The target is an OmpA family protein from Fibrobacter, possibly a single domain of it. Its site combines a helix, neighbouring strands and several loops, and the binder is a nanobody, numbered sequentially along its chain. All structures and outcomes here are computed, and none has been tested experimentally.

Target sequence: MRVGRDFKGGLYSVVVTDSVITLRSNAFEQGSACLNPSVKKALKQIAPILAKKMKDFPNISVQFEGHTDAASVMGISTDVSKNCAVYDDNYSLSAGRAREARKALLNTVKGDKSISRRISVVGYGPDHLKNPHNPRADENRRVEIRLVARDAF

Starting nanobody: QVQLVESGGGLVQAGGSLRLSCAASGFISRNSATHWYRQAPGKEREWVAAISRSGGYTHYADSVKGRFTISRDNAKNTVYLQMNSLKPEDTAVYYCNVKNMLSILETDDYWGQGTQVTVSS

Modelled complex:
Amino acid sequence: MRVGRDFKGGLYSVVVTDSVITLRSNAFEQGSACLNPSVKKALKQIAPILAKKMKDFPNISVQFEGHTDAASVMGISTDVSKNCAVYDDNYSLSAGRAREARKALLNTVKGDKSISRRISVVGYGPDHLKNPHNPRADENRRVEIRLVARDAF
Amino acid sequence: QVQLVESGGGLVQAGGSLRLSCAASGFISRNSATHWYRQAPGKEREWVAAISRSGGYTHYADSVKGRFTISRDNAKNTVYLQMNSLKPEDTAVYYCNVKNMLSILETDDYWGQGTQVTVSS
Repeated sequence: MRVGRDFKGGLYSVVVTDSVITLRSNAFEQGSACLNPSVKKALKQIAPILAKKMKDFPNISVQFEGHTDAASVMGISTDVSKNCAVYDDNYSLSAGRAREARKALLNTVKGDKSISRRISVVGYGPDHLKNPHNPRADENRRVEIRLVARDAF
Repeated sequence: QVQLVESGGGLVQAGGSLRLSCAASGFISRNSATHWYRQAPGKEREWVAAISRSGGYTHYADSVKGRFTISRDNAKNTVYLQMNSLKPEDTAVYYCNVKNMLSILETDDYWGQGTQVTVSS
């Protein structure tokens, strides 16, 4: 079967396709890097699937990729307890969101360094718009979780 | 649909060698890997070895490392398992399996019907 199905944990904020898991903008509390609790739960359900892939394929890594739209961040965060990250631009905001998603996913595989060491975070800010024709569209604000191979398959 | 056919099994004395083949037909994604599994009577199926689609990555179970070698010939769409220094504990049905390495929801998990390997003491 090549056609994946959307993961619909009841919220439409997490979309699972064949090659990528997407946390849409509504996966995060407004104006922050904090994840909604239902999204944390969905990530815990996804974690065993990714862990099995990584054990079956030791050269596979997982990358959490944060993205924003083209709008400037309206302020800074210096208070992790309020916004779940410290950030002052779209790059640090997107990295903070990706990192929070990674943390939530890793709760299920806590203590397995062979897996956690192969899960990386990157904040792309607005550099990789999903819809470049509408740089402020909601779909640009997302975290993408992707399997990456270390060699040429 | 992908079809996998194993061959090369048989009866061999301990210390001997066999080479198993897994010939594939149909489309196989460039992101797929081929695995060998084995199952002895009354035991759970266990993983033996893996090779990437390109052949650039190989991995082995500890119980066979140094004795078994997995390889592939992409022109023939065939994966091989060279089994040397065979032991009676290696007696099992050997199965070829193809999985997509980068698919999250992928159900492309294809199995052959298996080939019997019997190692006599």

At the outset, the binder's CDR3 reaches the target's Asp18 to Ile21 stretch, Lys53, Phe57 and Leu147, while CDR2 meets target Pro58, Asn59 and Phe153. All mutations are in the binder, and each candidate is built from and compared with the best design so far.

Problem: Evaluate the effect of p.Phe27Tyr, p.Tyr57Phe and p.Ile104Val on predicted affinity. Binder Phe27 has no lasting contact, Tyr57 rests on target Pro58 and Asn59, and Ile104 lies against target Ser19 to Ile21 and Leu147, pairing backbones with Asp18.

Solution: Predicted affinity decreases, and no reliable pose emerges. The shorter valine may underfill a hydrophobic patch, but the three mutations cannot be separated.

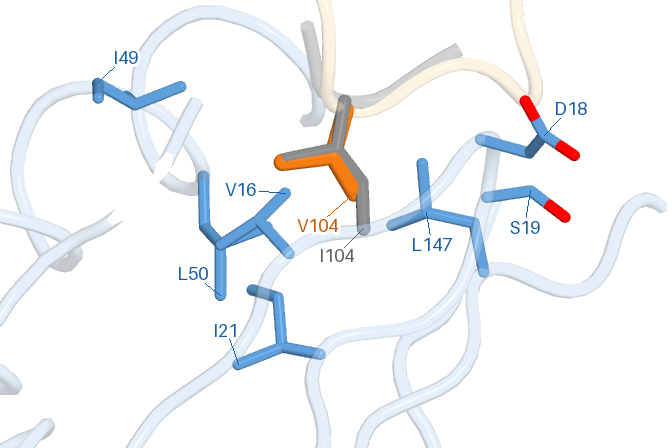
Binder p.Ile104Val near target Ile21 and Leu147, with the old side chain gray, the new one orange and target residues blue. These views use one predicted model apiece and draw its polar contacts as dashes; the text counts only contacts that most of the models share.

Problem: Do p.Ser32Thr, p.Tyr57Arg and p.Leu102Phe damage the interface? Binder Ser32 has no stable partner, Tyr57 meets target Pro58 and Asn59, and Leu102 meets target Leu147 and Val148.

Solution: Yes, binding is predicted to suffer. The candidate cannot be placed with confidence, so no contacts explain the loss.

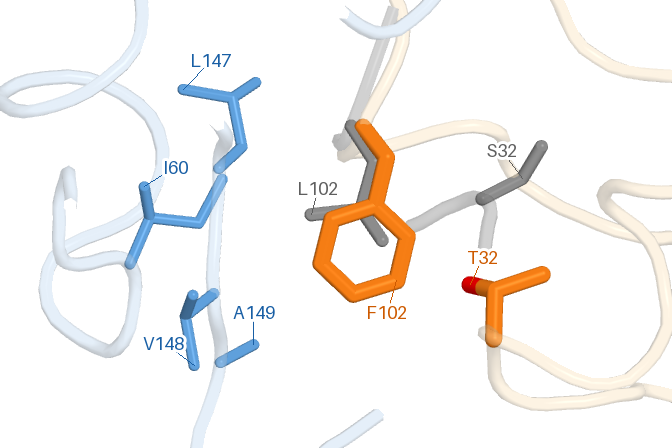
Binder p.Leu102Phe and p.Ser32Thr, with target Ile60, Leu147 and Val148.

Problem: What happens to modelled affinity with p.Asn31Asp, p.Thr34Asp and p.Glu106Gly? Binder Asn31 and Thr34 lack steady contacts, while Glu106 grazes target Met1, Arg2 and Asp18.

Solution: Modelled affinity rises, and all three are carried forward. Binder Asp31 brushes target Phe153, Asp34 stays unengaged, and Gly106 skims target Asp18. Removing a negative charge near that aspartate may help, though nothing isolates it.

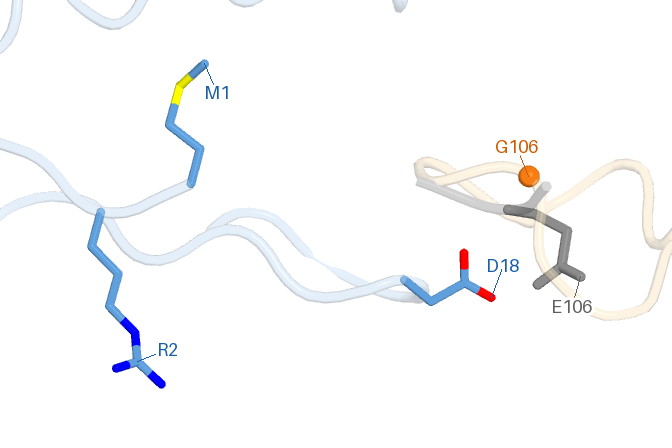
Binder p.Glu106Gly beside target Met1, Arg2 and Asp18.

Problem: How would p.Asp31Ile, p.Tyr57Phe and p.Ile104Leu change the interaction? Binder Asp31 brushes target Phe153, Tyr57 leans on target Asn59, and Ile104 covers target Asp18 to Ile21 and Leu147.

Solution: They are predicted to weaken it. Binder Ile31 finds no partner, Phe57 moves to target Phe153, and Leu104 keeps all of isoleucine's partners. These contacts offer no clear cause.

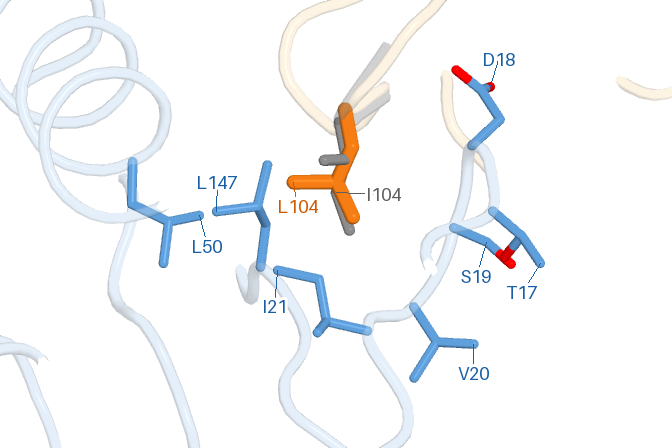
Binder p.Ile104Leu among target Asp18, Ile21 and Leu147.

Problem: Is the p.Tyr57Phe, p.Ser103Tyr candidate a better binder than the best design so far? Binder Tyr57 touches target Asn59, while Ser103 hydrogen-bonds to target Asp18 and, through a backbone bond, to Lys53.

Solution: No, it is predicted to be poorer. Binder Phe57 meets target Asp151 and Phe153. Binder Tyr103 keeps the Lys53 bond but merely rests against target Asp18, and Leu105 loses its backbone bond to that aspartate while gaining target Ile49. The bulky ring may disturb the loop's hydrogen bonding.

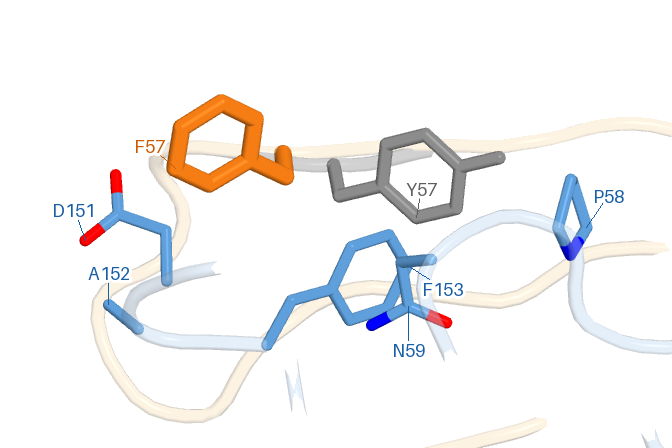
Binder p.Tyr57Phe with target Asn59, Asp151 and Phe153.

Problem: Do p.Arg30Lys and p.Gly106His improve binding, or are they a liability? Binder Arg30 grazes target Phe153, and Gly106 grazes target Asp18.

Solution: They are a predicted liability. Binder Lys30 loses contact, while His106 bonds to target Lys53 and makes a backbone bond to Asp18. Added hydrogen bonds do not guarantee a gain, and the contacts leave this loss largely unexplained.

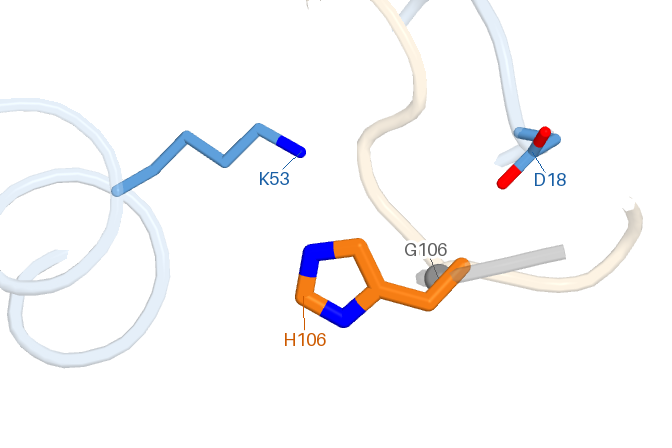
Binder p.Gly106His with target Asp18 and Lys53.

Problem: Evaluate p.Ser32Asn with p.Tyr57Glu. Binder Ser32 lightly touches target Phe153, and Tyr57 lies against target Asn59.

Solution: Predicted affinity decreases sharply, with no dependable pose. Glutamate gives up the aromatic ring and could bring negative charge near target Asp151, although binder Asn32 may also contribute.

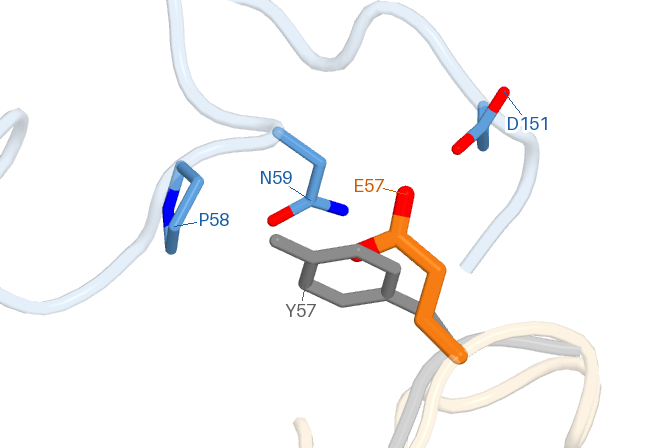
Binder p.Tyr57Glu overlaid on the earlier pose, with target Pro58, Asn59 and Asp151.

Problem: Would p.Ser52Trp, p.Ser54Ile and p.Ser103Phe harm the interface? Binder Ser52 contacts target Phe153, Ser54 skims target Ala152 and Phe153, and Ser103 bonds to target Asp18 and Lys53.

Solution: Yes, binding is expected to suffer badly, and the pose is uncertain. Three small hydroxyl side chains become bulky hydrophobes, so crowding and lost hydrogen bonding are both plausible.

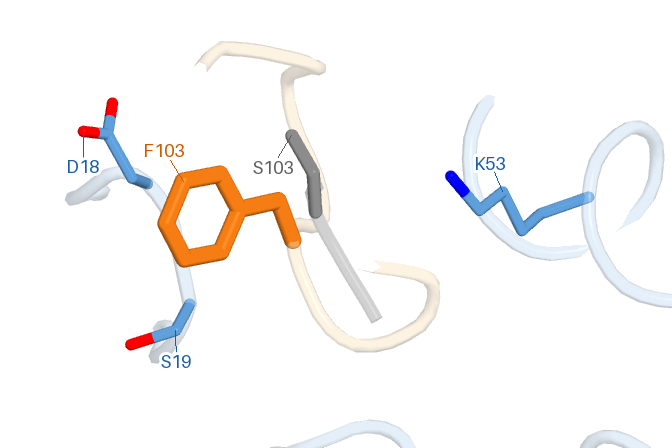
Binder p.Ser103Phe near target Asp18, Ser19 and Lys53.

Problem: What happens when p.Asp31Ile, p.Ile104Leu and p.Gly106Glu are introduced? Binder Asp31 grazes target Phe153, Ile104 spans target Asp18 to Ile21 and Leu147, and Gly106 lies just within reach of Asp18.

Solution: Predicted affinity falls steeply, leaving no trustworthy pose. The first two mutations have already appeared in a losing candidate, and the restored glutamate may add repulsion from target Asp18.

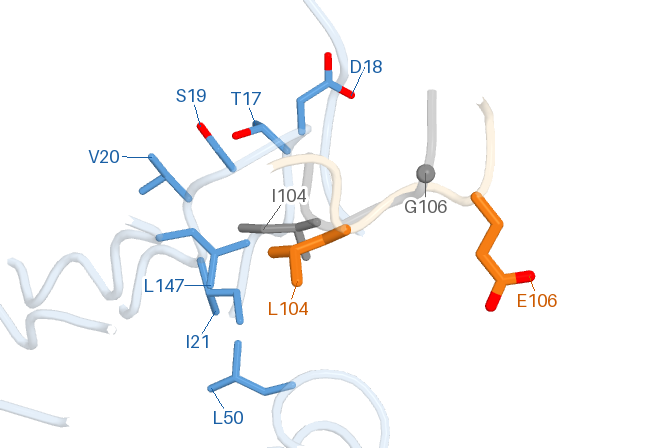
Binder p.Ile104Leu and p.Gly106Glu, with target Asp18, Ile21 and Leu147.

Problem: How would p.Arg53Gly, p.Tyr57Asp and p.Leu105Gln alter the interaction? Binder Arg53 brushes target Phe153, Tyr57 meets target Asn59, and Leu105 lies along target Val16 to Asp18, with a backbone bond to Asp18.

Solution: They are predicted to weaken it greatly, and no convincing pose forms. Replacing both a ring and a leucine with polar groups probably costs packing, but the blame cannot be divided.

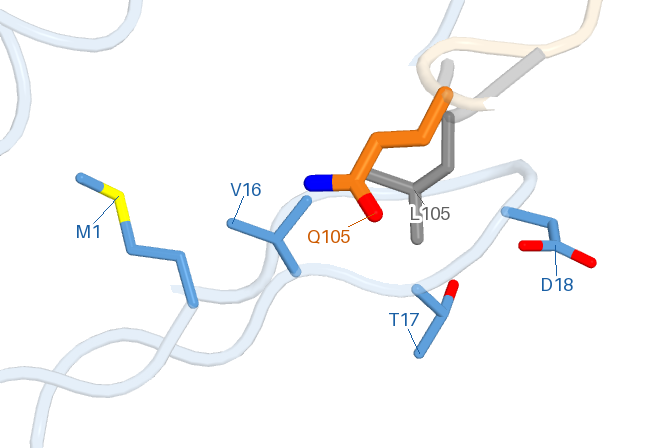
Binder p.Leu105Gln beside target Val16, Thr17 and Asp18.

Problem: Does the p.Asp31Ala, p.Tyr57Phe candidate outdo the best design so far? Binder Asp31 skims target Phe153, and Tyr57 rests on target Asn59.

Solution: Yes, it is predicted to be a far better binder, and both mutations are kept. The pose shifts, setting binder Phe57 against target Pro58, Asn59, Arg150 and Asp151, while Ala31 only brushes target Phe57 and Phe153. Binder Arg30 takes over target Phe153 from Ser52 and Met101. Binder Ala33 replaces His35 against target Phe57, and His35 bonds to the backbone of target Asp56.

Losing the hydroxyl may let the ring settle more closely. Yet the same mutation appears in earlier losing candidates, so any benefit seems to depend on the accompanying changes.

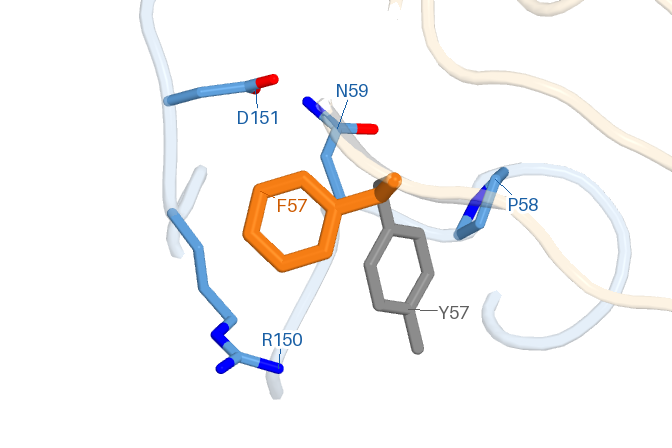
Binder p.Tyr57Phe with target Pro58, Asn59, Arg150 and Asp151, the old binder overlaid on the new pose.

Problem: Are p.Ala31Gln and p.Ser52Ala a help or a liability? Binder Ala31 grazes target Phe57 and Phe153, while Ser52 touches target Asn59 and hydrogen-bonds to Asp151.

Solution: They are a serious predicted liability. Neither new residue holds a contact, and the pose shifts again: binder Arg30 leaves target Phe153, and His35 abandons target Asp56 for Phe57. The serine may help hold CDR2 in place, though its role is not isolated.

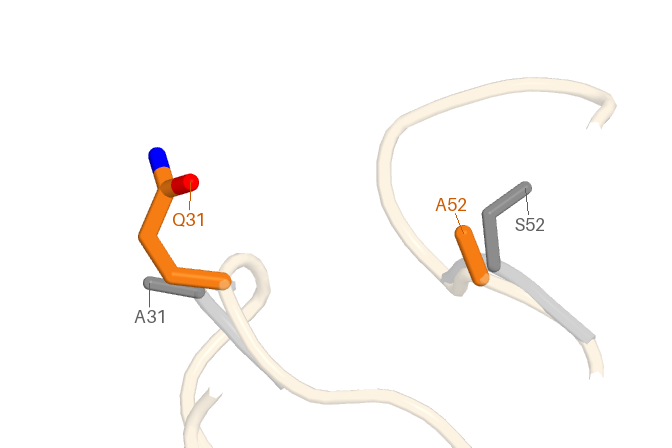
Binder p.Ser52Ala and p.Ala31Gln, the old binder overlaid on the new pose, with no target residue close enough to draw.

Problem: Evaluate the effect of p.Ile28Thr, p.Ala31Asp and p.Asn100Glu. Binder Ile28 has no steady partner, Ala31 brushes target Phe57 and Phe153, and Asn100 brushes target Phe57.

Solution: Predicted affinity increases, and all three are retained. Binder Thr28 stays unengaged, Asp31 and Glu100 merely skim target Phe57, and Ser54 now presses against target Asp151. These modest changes do not explain the gain, although added negative charge might suit the target's lysine-rich helix. Binder Ala31 is evidently dispensable here, which points toward binder Phe57 in the previous gain.

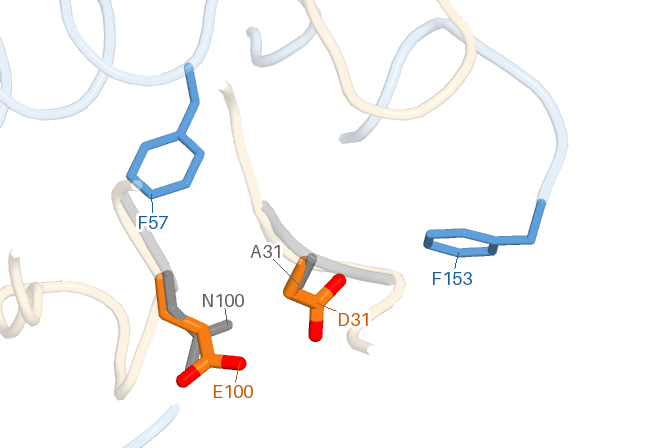
Binder p.Ala31Asp and p.Asn100Glu, with target Phe57 and Phe153.

Problem: Can you tell whether p.Ser29Phe and p.Thr58Ile damage the interface? Neither binder Ser29 nor Thr58 keeps in contact with the target.

Solution: They do, and predicted binding suffers severely, with no credible pose. Contacts cannot account for this; the larger hydrophobes might reshape the binder's own loops.

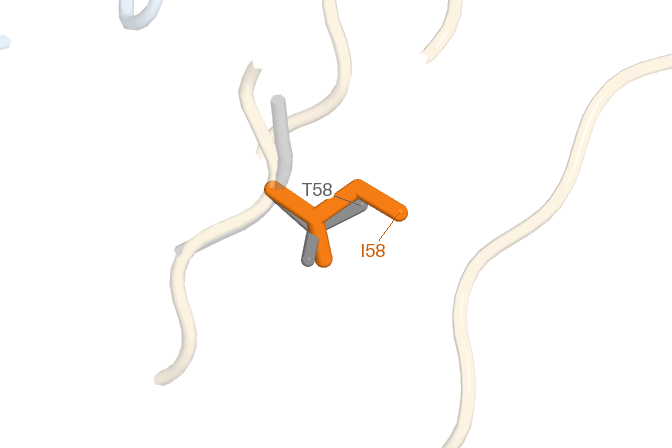
Binder p.Thr58Ile overlaid on the earlier pose, with no target residue close enough to draw.

Problem: What happens to affinity with p.Asp31Met and p.Ser103Glu? Binder Asp31 grazes target Phe57, while Ser103 sits against target Asp18 and makes a backbone bond to Lys53.

Solution: Computed affinity falls. Binder Met31 gains packing with target Phe57 and Ile60, but Glu103, while keeping serine's contacts, puts its negative charge beside target Asp18. Binder Arg30 also loses target Phe153, and Leu105 loses target Leu50. Repulsion may outweigh the new packing.

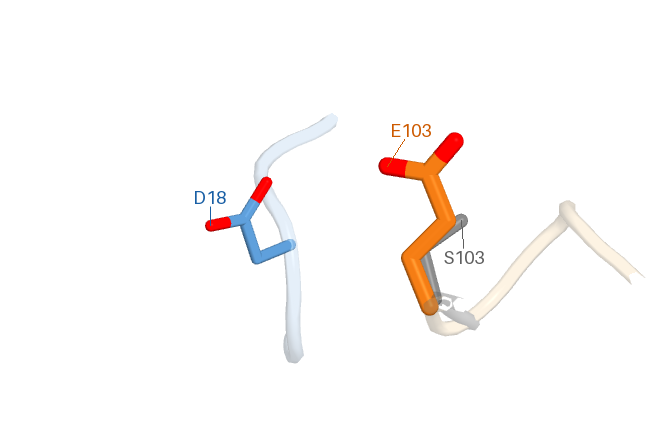
Binder p.Ser103Glu next to target Asp18.

Problem: How would p.Ile51Val and p.Met101Thr change the interaction? Binder Ile51 lightly touches target Pro58, and Met101 nestles among target Lys53, Phe57, Ile60 and Leu147.

Solution: They are expected to weaken it drastically, and the binder cannot be reliably placed. Short, polar threonine probably fails to fill the largely hydrophobic space that methionine occupies, although the valine may contribute too.

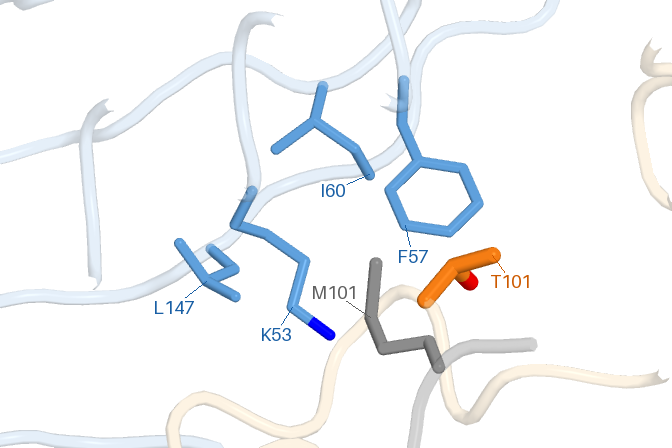
Binder p.Met101Thr among target Lys53, Phe57, Ile60 and Leu147.

Problem: Is a candidate with p.Ser52Thr, p.Ile104Phe and p.Gly106Glu the better binder? Binder Ser52 meets target Asn59, Ile104 covers target Asp18 to Ile21 and Leu147, and Gly106 makes a backbone bond to target Lys53.

Solution: No, it is predicted to be much poorer. Binder Thr52 adds target Pro58, Phe104 reaches target Leu50 and Ile145, and the backbone bonds at 104 and 106 survive. However, binder Arg30, Ser54 and Met101 lose their packing with target Phe153, Asp151 and Leu147, respectively. The larger side chains may gain locally while unseating the rest.

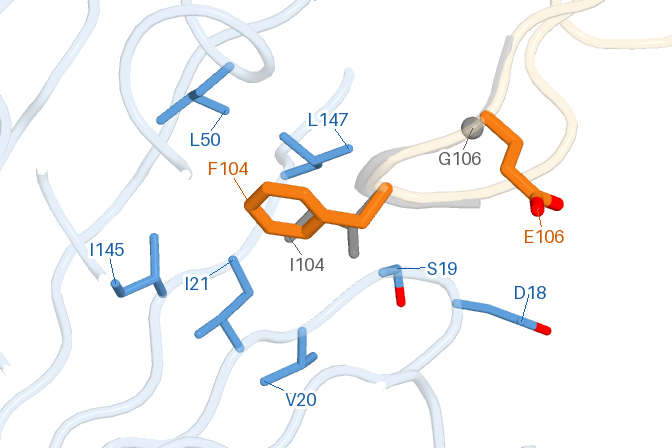
Binder p.Ile104Phe and p.Gly106Glu, with target Ile21, Leu50, Ile145 and Leu147.

Problem: Do p.Ile104Asn and p.Leu105Phe improve binding or hinder it? Binder Ile104 pairs backbones with target Asp18 and covers Asp18 to Ile21 and Leu147, while Leu105 contacts target Val16, Ile49 and Leu50.

Solution: They are a major predicted liability. Binder Asn104 keeps only target Leu147, trading the Asp18 pairing for a backbone bond to Lys53, and Phe105 exchanges target Leu50 for Ile21. Binder Met101 and Ser103 also lose packing. A polar side chain at 104 likely cannot anchor the loop in this hydrophobic patch.

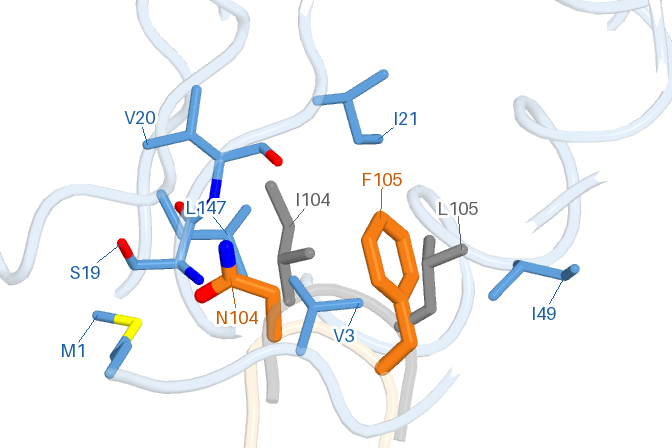
Binder p.Ile104Asn and p.Leu105Phe, with target Ile21, Ile49 and Leu147.

The overall best design carries p.Ile28Thr, p.Asn31Asp, p.Thr34Asp, p.Tyr57Phe, p.Asn100Glu and p.Glu106Gly. It is predicted to bind far better than the start, with a confidently modelled interface.

Final nanobody: QVQLVESGGGLVQAGGSLRLSCAASGFTSRDSADHWYRQAPGKEREWVAAISRSGGFTHYADSVKGRFTISRDNAKNTVYLQMNSLKPEDTAVYYCNVKEMLSILGTDDYWGQGTQVTVSS

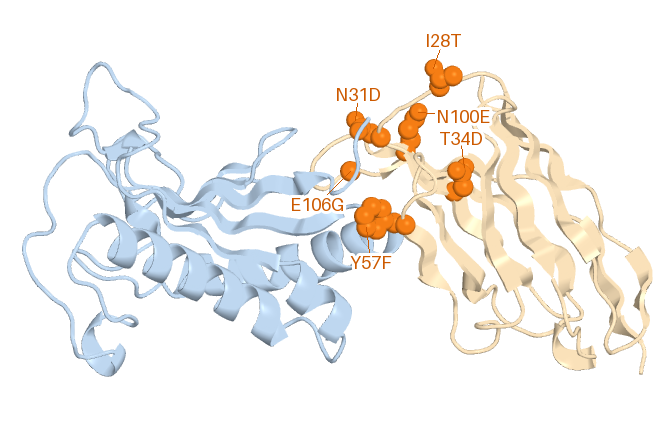
The final complex, with the target pale blue, the binder pale orange and side chains that differ from the start as orange spheres.

What does this target want from a binder? The predictions favor a hydrophobic CDR3: Met101 against target Phe57, Ile60 and Leu147, Ile104 against target Ile21 and Leu147, and Leu105 against target Val16, Ile49 and Leu50. Backbone bonds to target Asp18 and Lys53 secure this loop, with small, uncharged residues preferred at binder 103 and 106.

In CDR2, they favor phenylalanine at 57 against target Pro58, Asn59, Arg150 and Asp151, supported by serines at 52 and 54. In CDR1, Arg30 meets target Phe153, Ala33 meets target Phe57, and His35 bonds to target Asp56.

They disfavor acidic side chains near target Asp18, charge at binder 57, bulk in place of the interface serines, and polar replacements for the CDR3 hydrophobes. Even close substitutes for Ile104 appear only in losing candidates. Because the mutations always come in groups, these preferences for individual positions remain inferences.